Tuning a minibinder against a ricin B-like lectin

The target is a ricin B-like lectin from Hexamita inflata, and the sequence used here may be just one domain of the protein. The binding site is a patch of loops and short stretches of strand, with a mix of charged, polar and aromatic side chains.

Target sequence: MFRIIHTKSGLCLKPLSHDLNSKFALFEVTGSDDELYSTNDTHFIHERSKLVVSVNKMKELELHGFKKYNPKQKWTVEGDYIVNSFFDENIQENMVVCANGGNEQEKFRIQQC

Starting binder, 82 residues long: MFTYRKIDEKDGDSAYEVYDDAGDPVRHVLLDAGGEISGQLLWEAPASMSPEAARARRREIRERYRAEMEAVFARIRAERAQ

A model of the two together, with the target as the first chain:
């Protein structure tokens, strides 16, 4: 179980609701279990909803149903960045993926619980 | 030139593993129930490589084999129509 932390702010990635197609935002850590994720190496499974962190065609982070081979739901941690396998772009603090030059707004870390 | 095989089928989705001319796995491809195709490059960046270099290398690989992958996607679509 882990949190996904925006390094600059210390805020955690959390869905706005536990429903399909919910968007994400950054929130203060409270210890609630809706801040927690697990992984099968490629997907980030939101533990409360059992949905996964995905990206829609507009490059916005969304909760979607698990699809093992859907690259929009697959992520790789590369140094300080969390990279979407379909877009080959990093999570940003405004809850999209975007290609950029490695600024502080796109630095995230995995916080084991 | 590139070959492929179905590796999973669930909820109307079909997943494929794609092999290059040397027989090495190079992509996973999802054909979803709605007919959309999505591919994932299987190349993994070495731990010593910067994120920027890794992104450039993935772009280069995708560009190098674009025609081969387009042919694979067309074959997969044709196979589903049958």
């Amino acid at each position: 179980m882990f949190r996904i932390i925006h390094t600059k702010s210390g805020l955690c990635l959390k869905p706005l609701s536990h429903d399909l197609n919910s968007k994400f935002a950054l929130f203060e850590v409270t210890g609630s279990d809706d801040e927690l994720y697990s992984t099968n190496d490629t997907h980030f499974i939101h533990e409360r909803s059992k949905l996964v962190v995905s990206v829609n065609k507009m490059k916005e982070l969304e909760l979607h149903g698990f699809k093992k081979y859907n690259p929009k739901q697959k992520w790789t941690v590369e140094g300080d960045y969390i990279v979407n396998s379909f877009f080959d772009e990093n999570i940003q603090e405004n809850m999209v993926v975007c290609a950029n030059g490695g600024n502080e707004q796109e630095k995230f870390r995995i916080q084991q619980c | 030139m590139f070959t492929y095989r179905k590796i999973d089928e669930k909820d109307g989705d079909s997943a494929y593993e794609v092999y290059d001319d040397a027989g090495d796995p190079v992509r996973h491809v999802l054909l979803d129930a709605g007919g959309e195709i999505s591919g994932q490059l299987l190349w993994e960046a070495p731990a010593s490589m910067s994120p920027e270099a890794a992104r450039a290398r993935r772009r280069e690989i995708r560009e190098r084999y674009r025609a081969e992958m387009e042919a694979v996607f067309a074959r997969i679509r044709a196979e589903r129509a049958q």

The binder's strands face target residues K67 through K74, along with S85 and F86, while its helix faces E78 and D88. Each variant is made from the running best and compared with it. All structures and outcomes here are computed predictions, and none has been checked in the lab.

With E70R in its helix, would the binder hold the target more firmly? Yes, the prediction is a firmer hold. Neither the glutamate nor the arginine makes steady contact with the target, so the contacts don't explain the gain. E70R is carried forward.

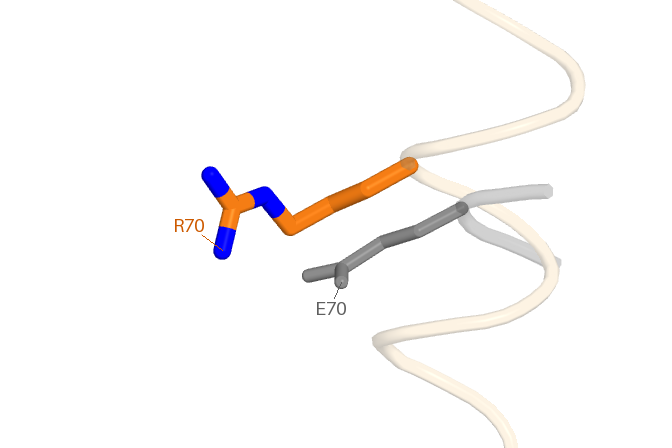
E70R, with no target residue close enough to draw; in the close-ups, old side chains are gray, new ones orange and target residues blue. Throughout, dashed lines are the polar contacts of just the one model drawn; the discussion ignores those that don't recur across predictions.

Weaker or stronger: the binder with L30F, in the third strand? Much stronger, as modelled. The leucine rests only on target N70, whereas the phenylalanine reaches K67, Y69, N70 and P71. The broad ring probably covers this loop better, outweighing the loss of a salt bridge between binder R55 and target E78. L30F joins the running best.

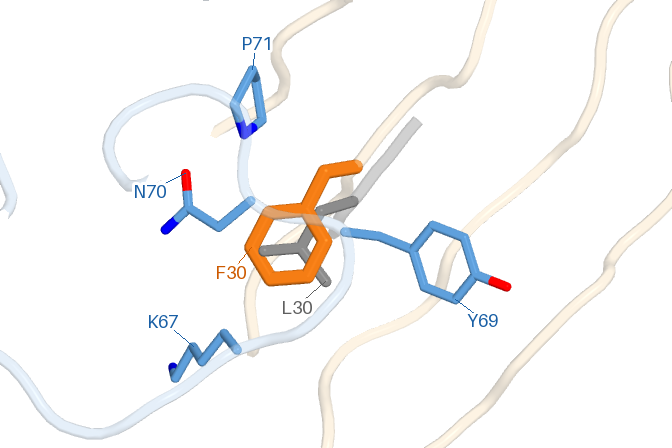
L30F with target residues K67, Y69, N70 and P71.

How would binding shift with A45P, in a binder loop? It is not expected to shift much. Neither residue engages the target, and although binder F30 loses touch with target P71, that makes little apparent difference. The running best stays as it is.

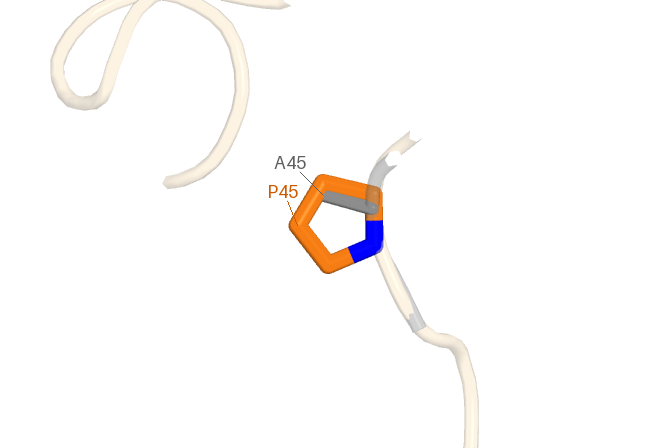
A45P, with no target residue near enough to show.

Would R55F, in the helix, tighten the binder's grip? No, the predicted grip is far weaker. The arginine lies against target N100 and hydrogen bonds to it. The phenylalanine touches V83, D88 and N100 but cannot make that bond, and binder H28 also leaves target Y69. These losses may contribute, though they don't clearly account for so large a drop. The mutation is set aside.

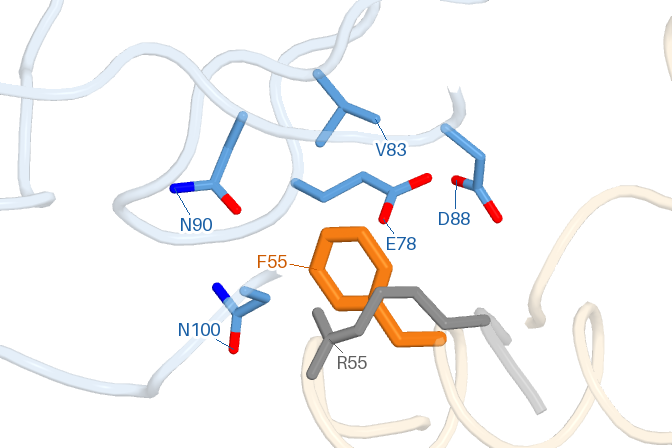
R55F with target residues E78, V83, D88, N90 and N100.

Is the binder weaker or stronger with H28Q in the third strand and R62L in the helix? Weaker, by prediction. Q28 keeps the histidine's contact with target Y69 and adds a hydrogen bond to K74, but L62 gives up the arginine's salt bridge with D88. Binder R55 meanwhile moves from target N100 to D88 and E89. The lost salt bridge is a plausible cause, but the mutations can't be judged separately, and neither is kept.

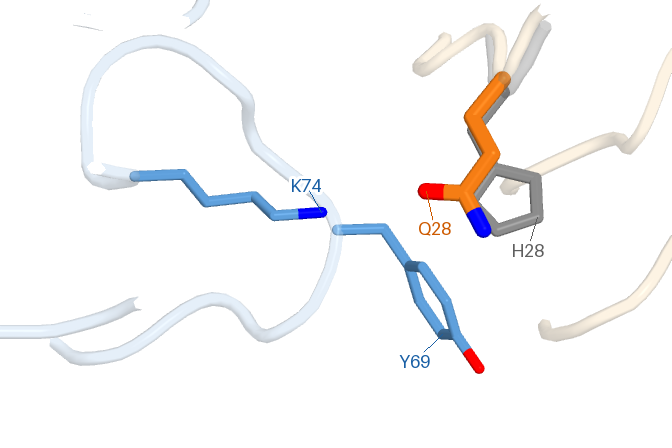
H28Q with target residues Y69 and K74.

What happens to binding with D8N, in the first strand? It would likely weaken. Aspartate and asparagine both sit against target Y69, so the contacts offer no explanation. D8 stays in the running best.

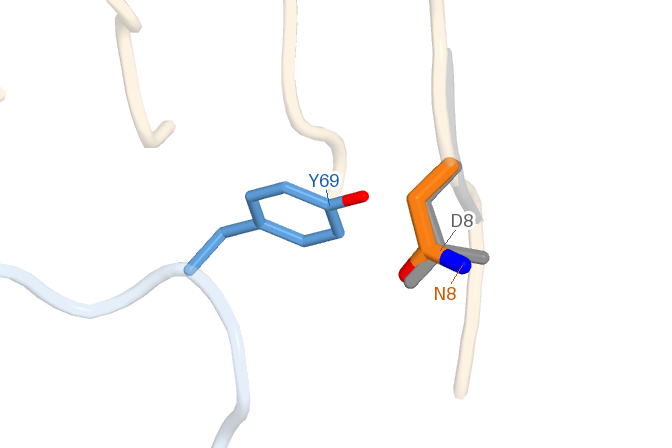
D8N with target residue Y69.

Would the binder hold on more firmly with G39A, in the fourth strand? No, its computed hold is about the same. Like the glycine, the alanine only grazes target P71 and F86, and binder Q40 slips off P71. A methyl group seems to add little here, and it is not adopted.

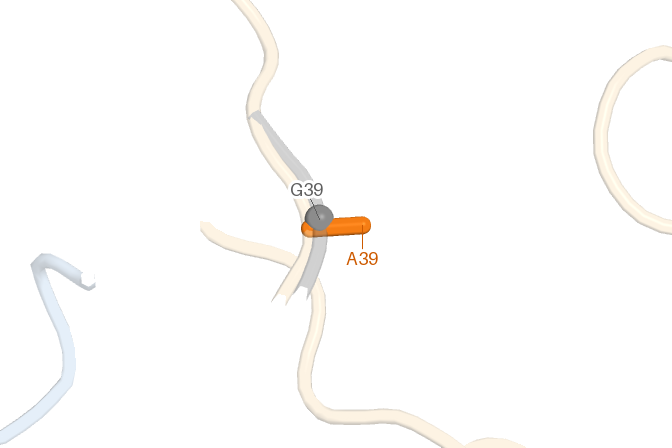
G39A, with no target residue close enough to draw.

Weaker or stronger: the binder with G39P? The model says stronger. Where glycine hardly reaches target F86, proline settles against it. Proline rings often pair well with aromatic ones, and the stiffer backbone may help too. The gain comes even though binder F30 loses target P71 and binder R55 loses its hydrogen bond to N100. G39P is carried forward.

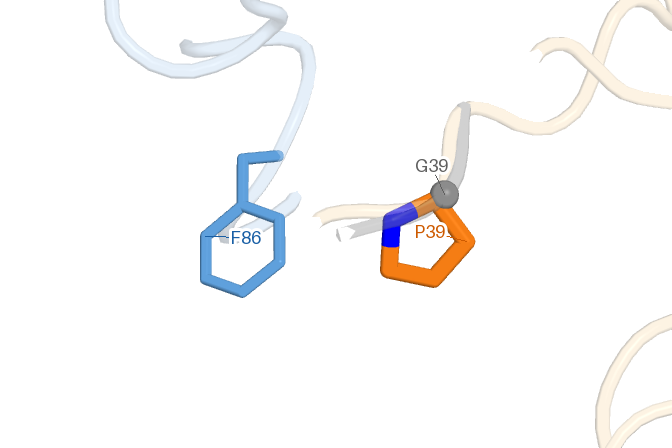
G39P with target residue F86.

How would binding change with D8P and F30M together? It would probably weaken sharply. P8 loses the aspartate's contact with target Y69, and M30 keeps Y69 and N70 but drops the phenylalanine's contact with K67. Binder K10 gains a hydrogen bond to the backbone of target F66. Proline may disturb the first strand, and methionine lacks a flat ring, so either could be responsible. Both are discarded.

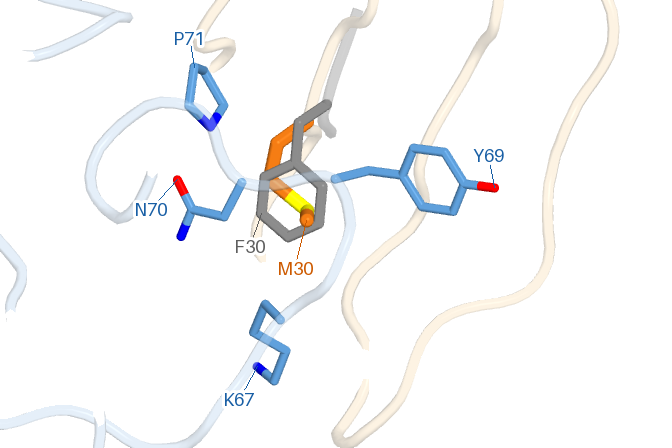
F30M with target residues K67, Y69, N70 and P71.

Would R58H and R62V, both in the helix, give a firmer hold? No, the modelled hold is much looser. R58 forms salt bridges with target E78 and D88, and R62 with D88, while neither replacement makes steady contact. Binder Q40 and P51 lose contacts too, although D13 moves against target K67. This acidic patch likely needs long, positive partners, and both arginines stay.

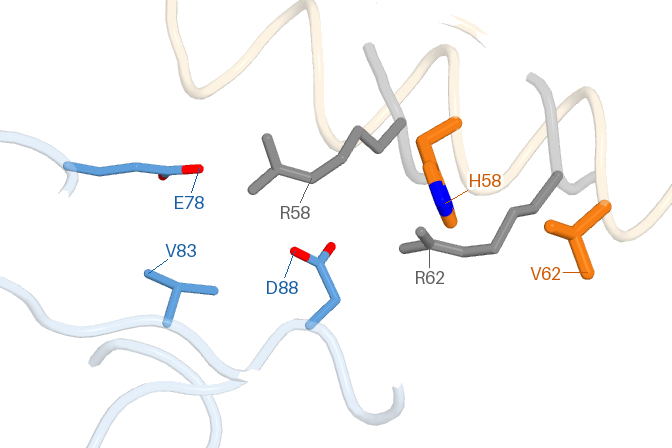
R58H and R62V with target residues E78, V83 and D88.

Does Q40I, in the fourth strand, make the binder weaker or stronger? Weaker, according to the prediction. Isoleucine still touches target P71 and S85 but loses K74, to which the glutamine hydrogen bonds. That lysine appears to want a polar partner, and Q40 is retained.

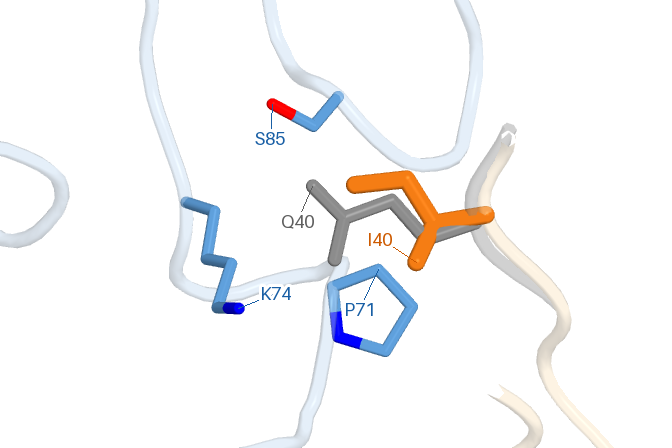
Q40I with target residues P71, K74 and S85.

How would binding shift with Q40E and R55T? It would probably stay about level. Glutamate keeps the glutamine's contacts and makes a salt bridge with target K74 in place of the hydrogen bond. T55 gives up the arginine's contact with N100 and only brushes D88. Both mutations may be neutral, or they may cancel out. The running best is unchanged.

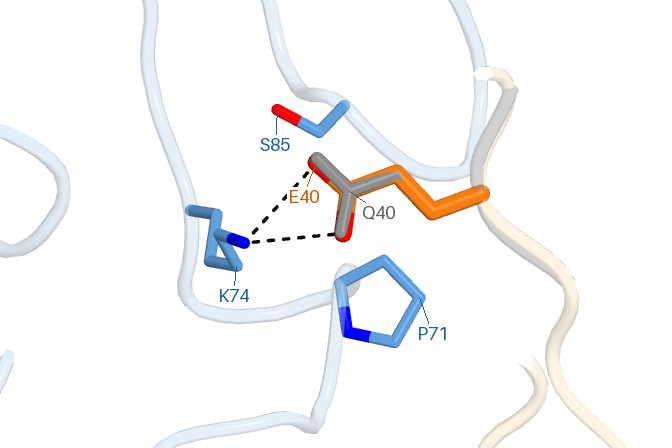
Q40E with target residues P71, K74 and S85.

Would D21E, in a binder loop, firm up the hold? No, it is predicted to bind about as before. Neither acid has a steady partner on the target, and the mutation is left behind.

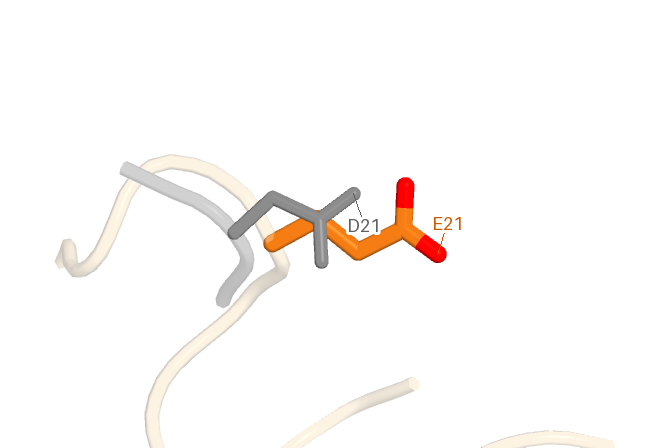
D21E, with no target residue near enough to show.

Weaker or stronger: the binder with D8F and R55F? Stronger, as computed. F8 lies against target Y69, as the aspartate does, and F55 extends the arginine's contact with N100 to V83 and D88. Binder F30 regains target P71 and lets go of K67. An aromatic neighbour may suit Y69, but D8F is never tested alone. R55F by itself fares badly before G39P is present, so its effect may depend on the rest of the binder. Both mutations enter the running best.

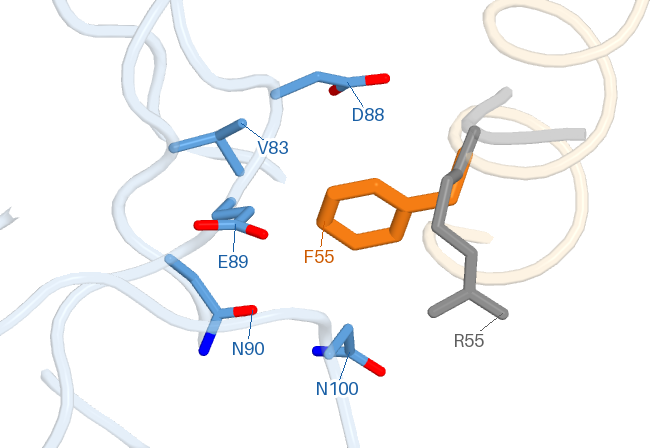
R55F with target residues V83, D88, E89, N90 and N100.

What would D13N, in the second strand, do to binding? It would likely weaken it greatly. The aspartate forms a salt bridge with target K67, while the asparagine rests on Y69 instead. Because the two are nearly the same size, the missing charge is the probable cause. D13 stays.

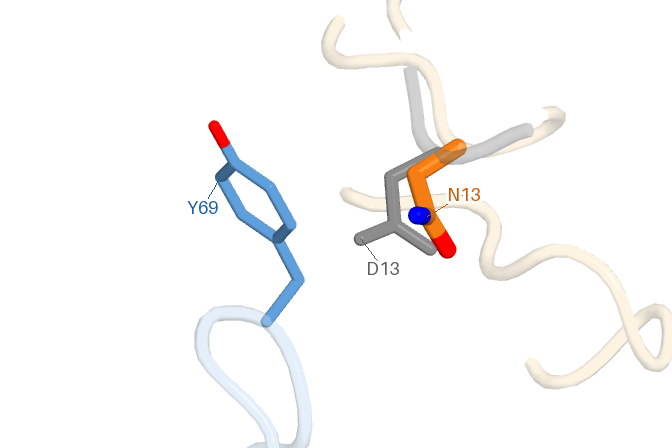
D13N with target residue Y69, the old binder laid onto the new pose.

Would the binder grip more firmly with D13E and F30H? No, less firmly in the model. E13 preserves the salt bridge with target K67 and also lies against that lysine. H30 keeps Y69 and N70 but loses P71. The smaller, more polar ring may cover the loop less well, though the longer acid could share the blame. Neither is kept.

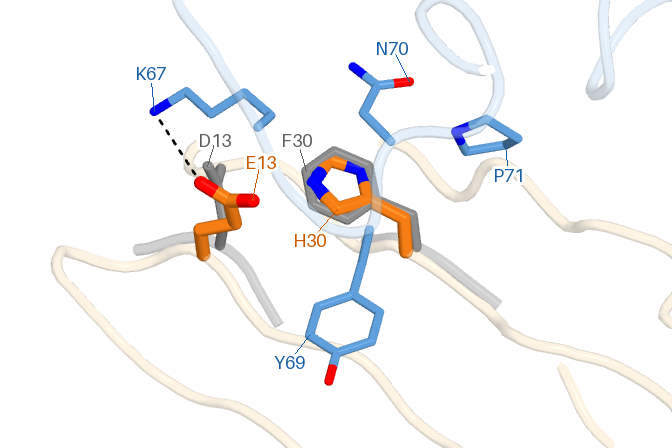
F30H and D13E with target residues K67, Y69, N70 and P71.

Weaker or stronger: the binder with S38T, in the fourth strand? Neither, by prediction. Threonine touches target P71 and F86 just as serine does, and binder E36 loses a salt bridge with target K57 at no evident cost. S38 remains.

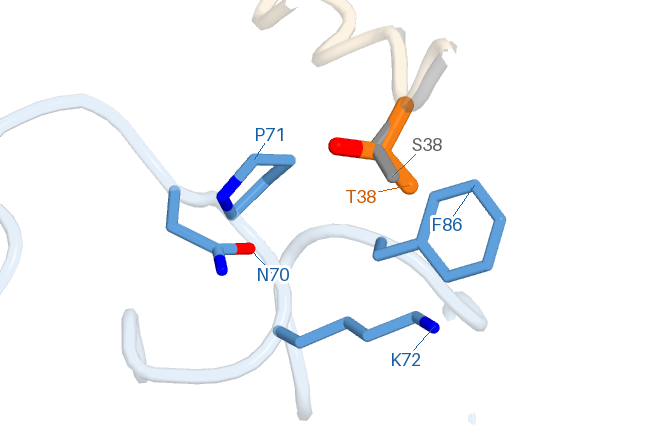
S38T with target residues N70, P71, K72 and F86.

The best design overall carries D8F, L30F, G39P, R55F and E70R. It is predicted to bind far better than the starting binder, and its interface is modelled with confidence.

Final sequence: MFTYRKIFEKDGDSAYEVYDDAGDPVRHVFLDAGGEISPQLLWEAPASMSPEAAFARRREIRERYRAEMRAVFARIRAERAQ

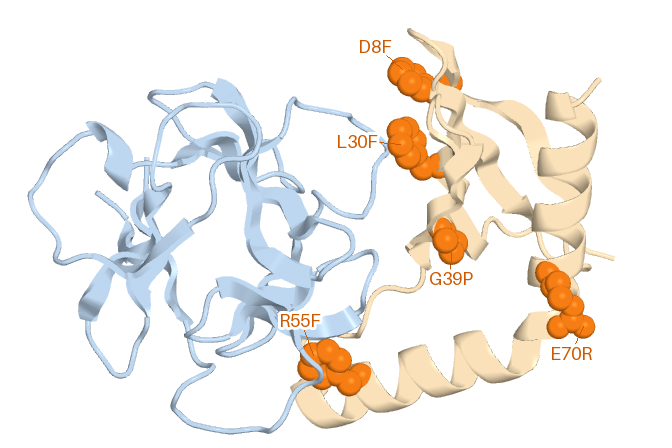
The final complex, with the target pale blue, the binder pale orange and the side chains that differ from the start as orange spheres.

So what does this target want? The predictions favor a binder that covers its Y69 to P71 loop and nearby F86 with rings: phenylalanine at binder position 30 and proline at 39. Binder I7, F8 and A15 also gather around target Y69, and either serine or threonine serves at 38. Phenylalanine at 55, facing target V83, D88 and N100, is favored only in the company of F8 and P39.

Around that packing, the predictions favor matching the target's charges. That means an acid at binder position 13 for target K67, a polar residue such as glutamine at 40 for K74, and arginines at 58 and 62 for the acidic patch of E78 and D88. Binder E36 also pairs with target K57 and K72. The changes to avoid are neutralizing position 13, putting isoleucine at 40 or asparagine at 8, and, judging from paired mutations, replacing F30 or those arginines. Away from the interface, the loop mutations at 21 and 45 change little, while arginine at 70 is favored for reasons the contacts don't reveal.